User: The target is the chaperone modulatory protein CbpM.

Target sequence: MNDVVLKISLQELCQYEGLTEQLIVDVVSYGITEPTEGHSVADWVFDTSSVYWLQKAARLYHDLDIDWVAVAMVIDLLQQKEALEERNRIIEQQLNRLLE

Starting nanobody, numbered sequentially along the chain: QVQLQESGGGLVQPGGSLRLSCAASGFTFSDKNMYWVRQAPEKGLEWVSTIFKDGSNKYYKESVKGRFTVSRDNAKNTLYLQMNSLKPEDAAQYYCATRRPGGTLFLNGYRGQGTQVTVSS

Co-folded model of the target and the binder:
């Protein structure tokens, strides 16, 4: 699957199970993610990375019954973890080239 | 170097008003959404308000709606919070904040040193 993704409007996101306009506004308001375009809520557009983190934030909020500040902290830690995993993958790839 | 410097705090009586300012430097201010967060003694950080980079979208914690107004002046690289009808529950250290790339506000965000707001009769 390639990461070239269509931009997704707020209206399209609100069709997803468990997502509402208010939830998306809360995620953005607390600085968990940001729309890539749009001057007003109705015009917001999100890219793949933003949608990925928005969905994770929504799941944490609903499944764990925790507040948005706690969600934001978990998202920070998950983002750090994914960045470290990617760095490790690159290092392993470089090491494999040396062993050839 | 990202720098944020809050000012305008002080002591007021319940019902009083204060206007906080935040001077920003070290980044393109007009490209960043800005936030106000606060912290009372022995409590965690609390989100207060958000303003988008173009000044059009403003959001508030429910308990401050109608009393607080966030604004920004992108030409002066300055963020503002007008606080009216202040209550004892509003007393806190107030910080302006913005996100780091790849982070949120509360663990890895940029914040200033803060300005103290004290509400007592």

Reply: All structures and binding effects here are computed, and none is measured.

User: In the first round, what comes of changing the binder's Tyr59 to Asn and Thr104 to Lys?

Reply: The design ranks better. In CDR2, Tyr59 lies against the target's Val25, Ser29, Val41 and Trp44, whereas Asn59 hydrogen-bonds to Ser29, and the binder's Asn57 now reaches Val41 and Trp44. In CDR3, Lys104 trades threonine's hydrogen bonds to target Ala72 and Asp76 for a salt bridge with Asp76 and contact with Gln80. Pairing opposite charges may help, but neither change is isolated. Both carry forward.

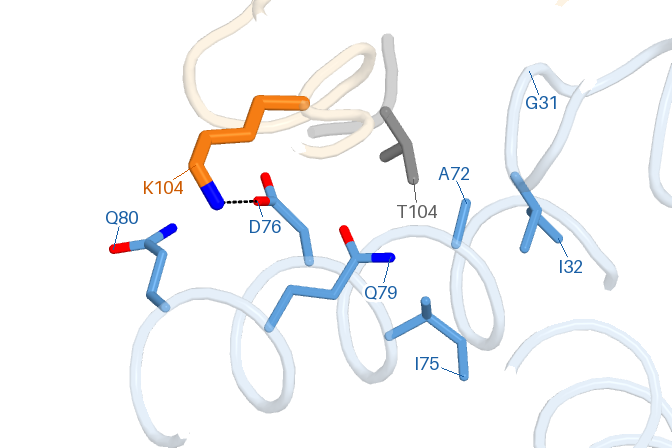
Thr104 to Lys near target Ala72, Asp76 and Gln80, with the old side chain gray, the new one orange and target residues blue. Dashes in these pictures mark polar contacts in a single prediction; the text counts only contacts that most of the models share.

User: What about Gly102 to Ser in CDR3?

Reply: Predicted binding is far weaker, so glycine stays. Either residue only grazes target Gln79, and the binder's Asn33 gains packing against target Glu34, so the contacts do not explain the loss. The loop may need a backbone shape that glycine adopts more easily.

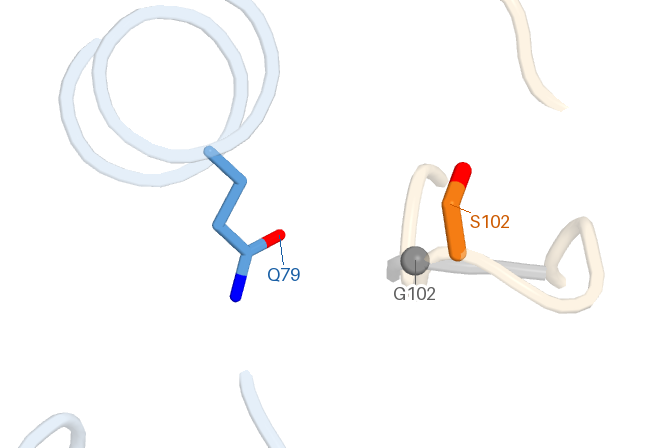
Gly102 to Ser beside target Gln79.

User: And Phe52 to Tyr, Asn57 to Tyr and Lys104 to Asn?

Reply: This ranks about level with the best design so far and is not kept. Tyr52 retains target Pro35 but loses Val28 and Trp44. Tyr57 hydrogen-bonds to target Ser29 instead of the backbone of His39 and Val41. Asn104 gives up the salt bridge and bonds to the backbone of target Ala72. Gains and losses may cancel.

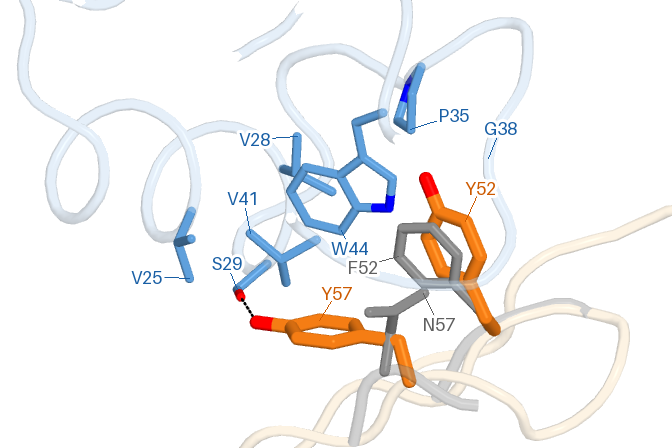
Asn57 to Tyr and Phe52 to Tyr, with target Val28, Ser29, Pro35, Val41 and Trp44.

User: How do Ser56 to Tyr, Gly103 to Thr and Leu107 to Ile fare together?

Reply: Computed binding is about unchanged, and none carries forward. In CDR2, Tyr56 rests against target His39, replacing serine's hydrogen bond to its backbone. In CDR3, Thr103 hydrogen-bonds to target Asp76, which glycine hardly reaches, while Ile107 meets target Val69 instead of Met73, Asp76 and Leu77. Losses elsewhere, including the bond from framework Trp47 to target Ser29, may offset any gain.

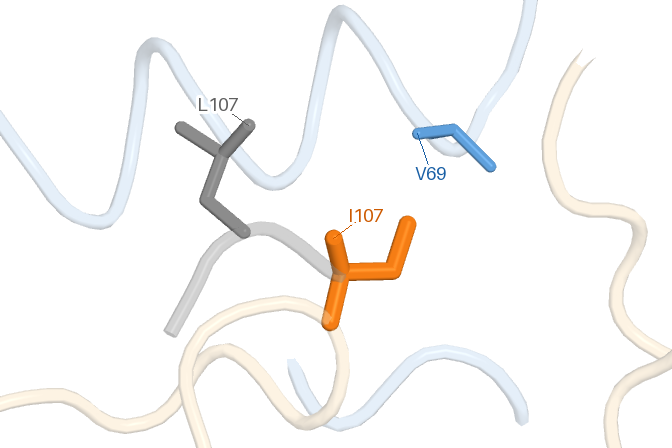
Leu107 to Ile near target Val69, with the old binder laid onto the new pose.

User: What does Ser56 to Tyr do alone?

Reply: It ranks worse and is set aside. Serine's hydrogen bond to the backbone of target His39 disappears, and here the ring finds no lasting contact to compensate.

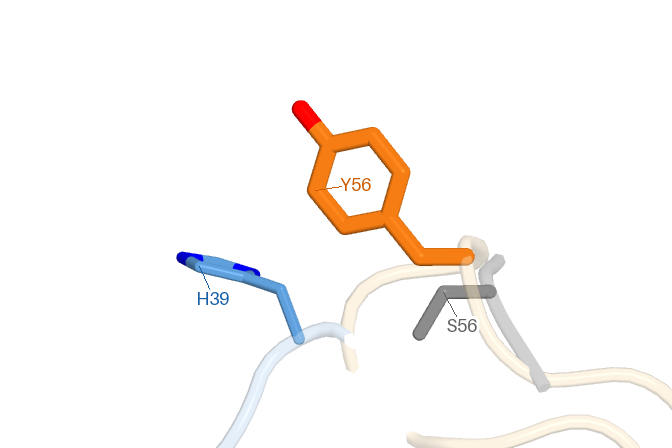
Ser56 to Tyr beside target His39.

User: Suppose CDR3 takes Arg99 to Leu, Gly102 to Ser and Lys104 to Arg.

Reply: Computed binding drops sharply, so the best design so far stands. In that design, Arg99 bonds to the backbone of target Gly31 and forms a salt bridge with Glu34, while Lys104 pairs with target Asp76. Leucine can make neither of Arg99's polar links, and Ser102 is already unfavorable alone. The variant cannot be placed reliably on the target, however, so its contacts are unknown.

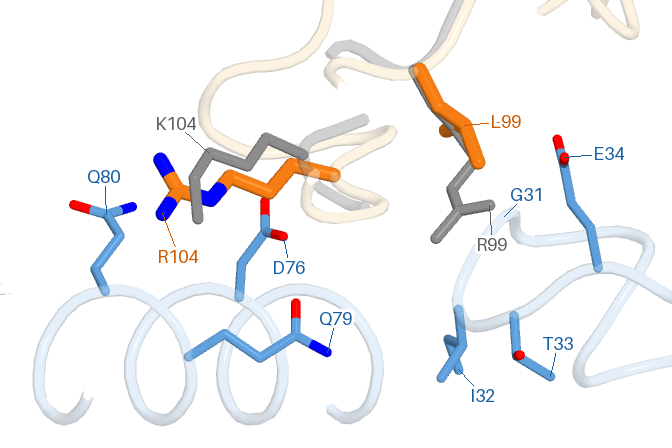
Lys104 to Arg and Arg99 to Leu, with target Gly31, Glu34, Asp76 and Gln80.

User: What if Ser56 to Tyr comes with just Leu107 to Ile?

Reply: The pair ranks far worse and is dropped. Tyr56 again has no stable partner, and the binder's Asn33 loses its hydrogen bond to target Glu34. Ile107 touches target Met73, Asp76 and Leu77 just as leucine does, so the contacts only partly account for the fall.

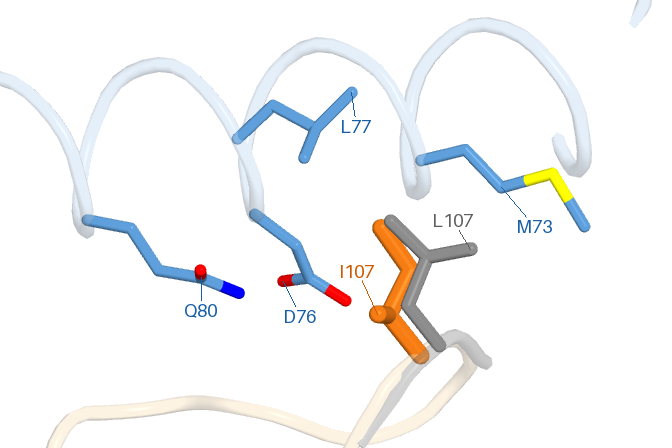
Leu107 to Ile, with target Met73, Asp76, Leu77 and Gln80.

User: How about Asn59 to Tyr, Lys104 to Thr and Gly109 to Ser?

Reply: Predicted binding is weaker, and nothing is kept. Tyr59 regains its broad packing and Thr104 its bond to target Ala72, but the salt bridge with target Asp76 goes, as do binder Asn57's links to target Val41 and Trp44. Position 109 has no consistent contact either way, so the loss plausibly comes from undoing the first round.

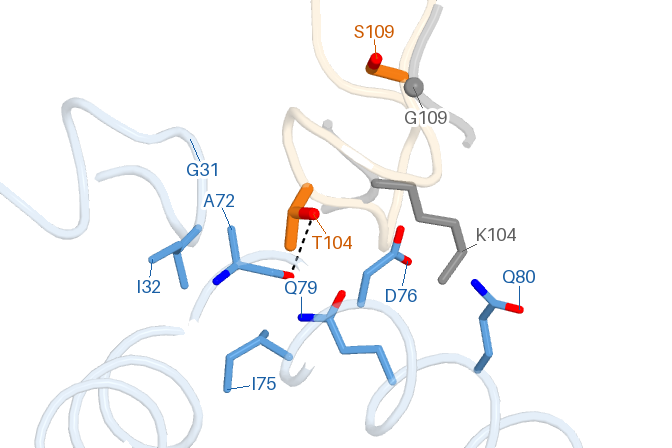
Lys104 to Thr and Gly109 to Ser, with target Ile32, Ala72, Ile75 and Asp76.

User: What follows from Asn33 to His, Arg99 to Lys and Gly103 to Asp?

Reply: The variant ranks far worse and is discarded. In CDR1, His33 preserves the hydrogen bond to target Glu34. Lys99 still bonds to target Gly31 but loses Thr33 and the Glu34 salt bridge, despite keeping a positive charge. Asp103 finds no steady partner, and its negative charge may be unwelcome near target Asp76. These effects cannot be separated.

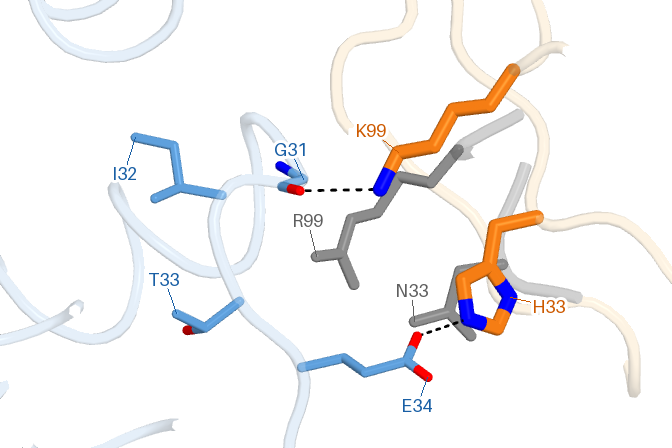
Arg99 to Lys and Asn33 to His, with target Gly31, Ile32, Thr33 and Glu34.

User: And Gly103 to Thr by itself?

Reply: Predicted binding is much weaker, so Gly103 remains. Glycine only brushes target Gly31, Asp76 and Gln79, and the variant has no dependable pose from which to read contacts. A branched side chain may fit poorly in this version of the loop.

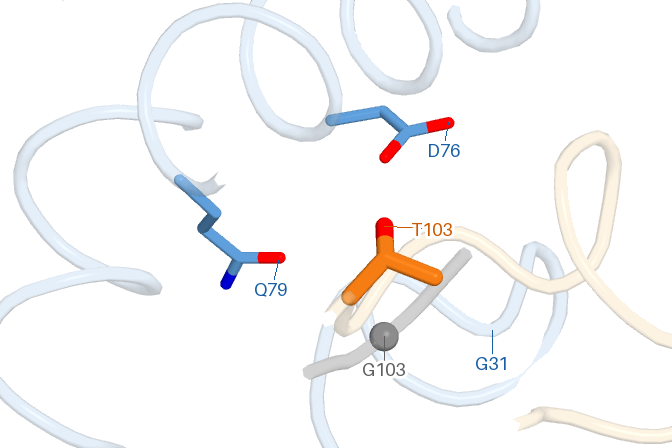
Gly103 to Thr, laid onto the earlier design's pose, with target Gly31, Asp76 and Gln79.

User: What happens with Ser56 to Tyr, Arg99 to Pro and Gly103 to Thr?

Reply: Computed binding goes up, making this the best design so far. Pro99 gives up arginine's contacts with target Gly31, Thr33 and Glu34, and the binder shifts. Thr103 hydrogen-bonds to target Asp76. Tyr56 trades serine's backbone bond for packing against target His39, joined by binder Asp54 and Asn57, while binder Phe52 leaves target Trp44 and meets Glu34.

Tyr56 and Thr103 each hurt alone, so the changes appear to depend on one another. Proline restricts the backbone and may shape CDR3 to suit the shifted pose. All three carry forward.

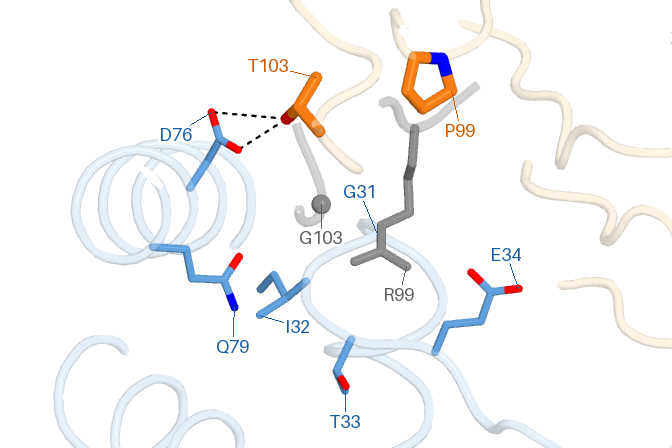
Arg99 to Pro and Gly103 to Thr, with target Gly31, Thr33, Glu34 and Asp76.

User: From there, what about Tyr56 to Ser, Asn59 to Tyr and Thr103 to Gly?

Reply: That ranks far worse and is not adopted. The pose moves again, and Ser56 recovers its bond to the backbone of target His39. Tyr59 lies against target Val25 and Ser29 without asparagine's hydrogen bond, and Gly103 loses the bond to target Asp76. Pro99 is still present, so it seems insufficient without these partners.

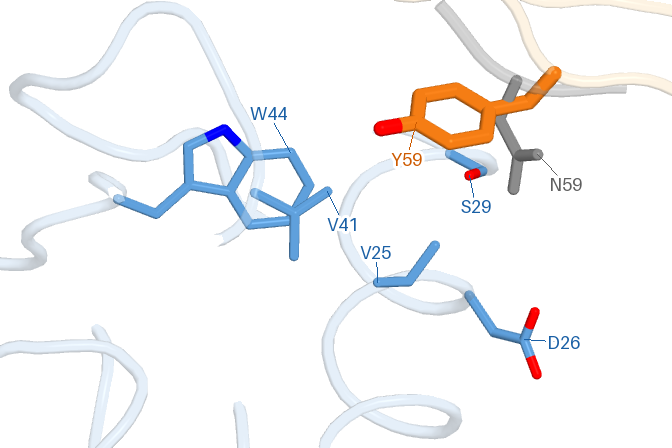
Asn59 to Tyr, with target Val25, Ser29, Val41 and Trp44.

User: How does Tyr56 to Ser do with Asn57 to Thr?

Reply: Computed binding falls steeply, and both are dropped. Ser56 still touches target His39 and bonds to its backbone. Asn57, though, hydrogen-bonds to target Trp44 and the backbone of Gly38 and Ser40, whereas Thr57 bonds only to the His39 backbone. Asparagine's longer amide, both donor and acceptor, probably supports a network that threonine cannot, though position 56 may share the blame.

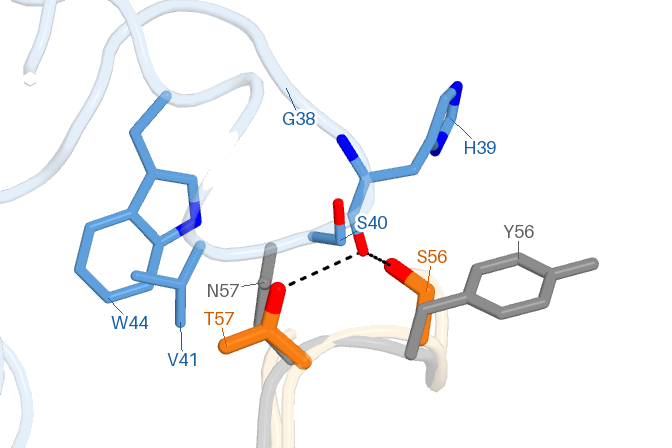
Asn57 to Thr and Tyr56 to Ser, with target Gly38, His39, Ser40 and Trp44.

User: What about Asn59 to Tyr with Lys104 to Phe?

Reply: Predicted binding is far weaker, so neither stays. The changes remove the amide that bonds to target Ser29 and a positive charge that now only skims target Glu34 and Asp76. No trustworthy pose emerges to show what the rings do instead.

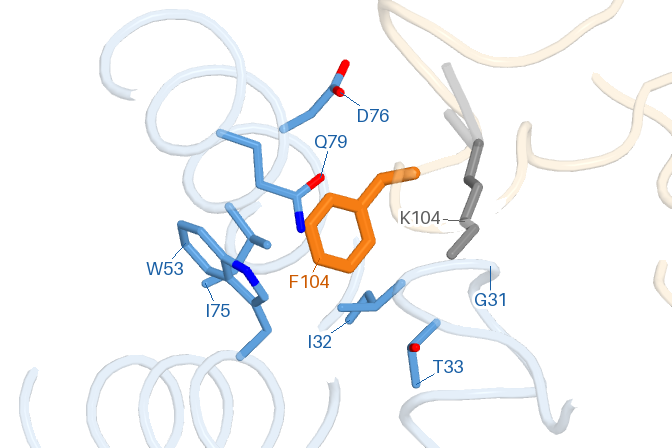
Lys104 to Phe, with target Gly31, Ile32, Thr33, Ile75 and Asp76.

User: And Lys104 to Phe alone?

Reply: It also ranks far worse, and lysine is retained. Phe104 packs along target Gly31 through Glu34, where lysine makes only light contact, while binder Asn57 loses its bond to the backbone of target Ser40. More packing need not help: near two acidic target residues, a polar or positive side chain may fit better than a bulky hydrophobic ring.

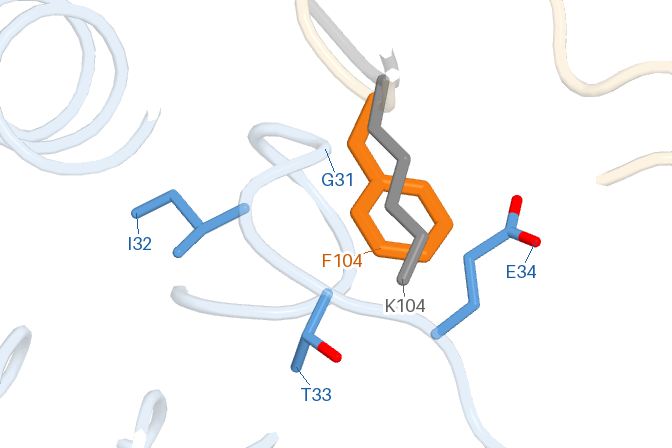
Lys104 to Phe, with target Gly31, Ile32, Thr33 and Glu34.

User: What does Leu105 to Phe do in CDR3?

Reply: Predicted binding is stronger, and the change is kept. Phe105 sits against target Ala72, Met73 and Asp76 as leucine does, and its larger ring may cover this partly hydrophobic helix surface more fully. Binder Lys104 also settles against target Thr33 and Glu34, and binder Asn108 gains a hydrogen bond to target Asp76, although binder Leu107 loses target Val69.

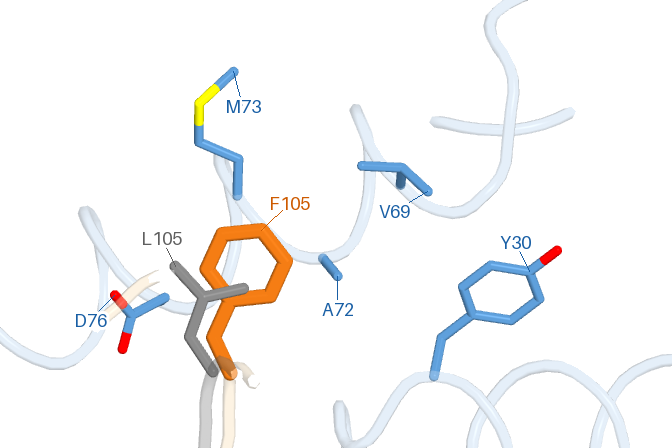
Leu105 to Phe, with target Tyr30, Val69, Ala72, Met73 and Asp76.

User: Which design is best overall?

Reply: The one from that round, which ranks far better than the start and has a confidently predicted interface. It carries Ser56 to Tyr, Tyr59 to Asn, Arg99 to Pro, Gly103 to Thr, Thr104 to Lys and Leu105 to Phe.

Final sequence: QVQLQESGGGLVQPGGSLRLSCAASGFTFSDKNMYWVRQAPEKGLEWVSTIFKDGYNKNYKESVKGRFTVSRDNAKNTLYLQMNSLKPEDAAQYYCATPRPGTKFFLNGYRGQGTQVTVSS

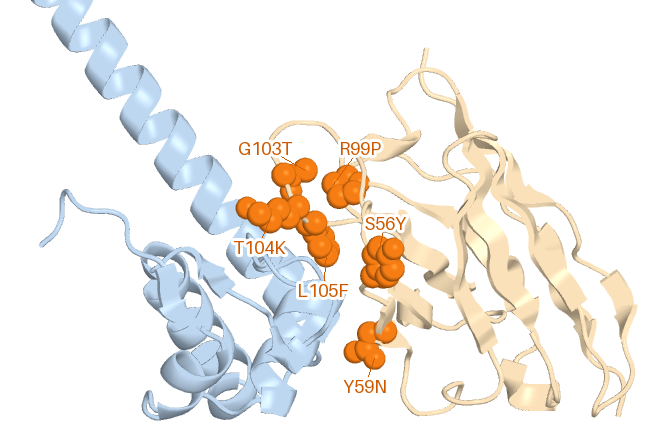
The final complex, with the target pale blue, the binder pale orange and side chains that differ from the start as orange spheres.

User: So what does CbpM want from a binder?

Reply: Around CDR2, the predictions favor aromatic packing beside small hydrogen-bonding groups. The binder's Trp47 covers target Ser29 and Tyr30, its Phe52 meets target Val28, Glu34 and Pro35, and its Asp54 and Tyr56 engage target His39. Binder Thr50 and Asn59 bond to target Ser29, and the amide of Asn57 links to target Gly38 and Trp44.

In CDR3, they favor an aromatic ring at 105 against target Ala72 and Met73, with binder Phe106 on target Tyr30. Neutral hydrogen-bond donors at 103 and 108 serve target Asp76, and Lys104 lies by target Glu34. The binder's Tyr56, Pro99 and Thr103 are favored as a set.

They argue against serine in place of Gly102, phenylalanine at 104, and introducing Tyr56 or Thr103 alone. Combinations that restore Tyr59 or bring in Thr57 or Asp103 also rank worse, though those changes are never isolated.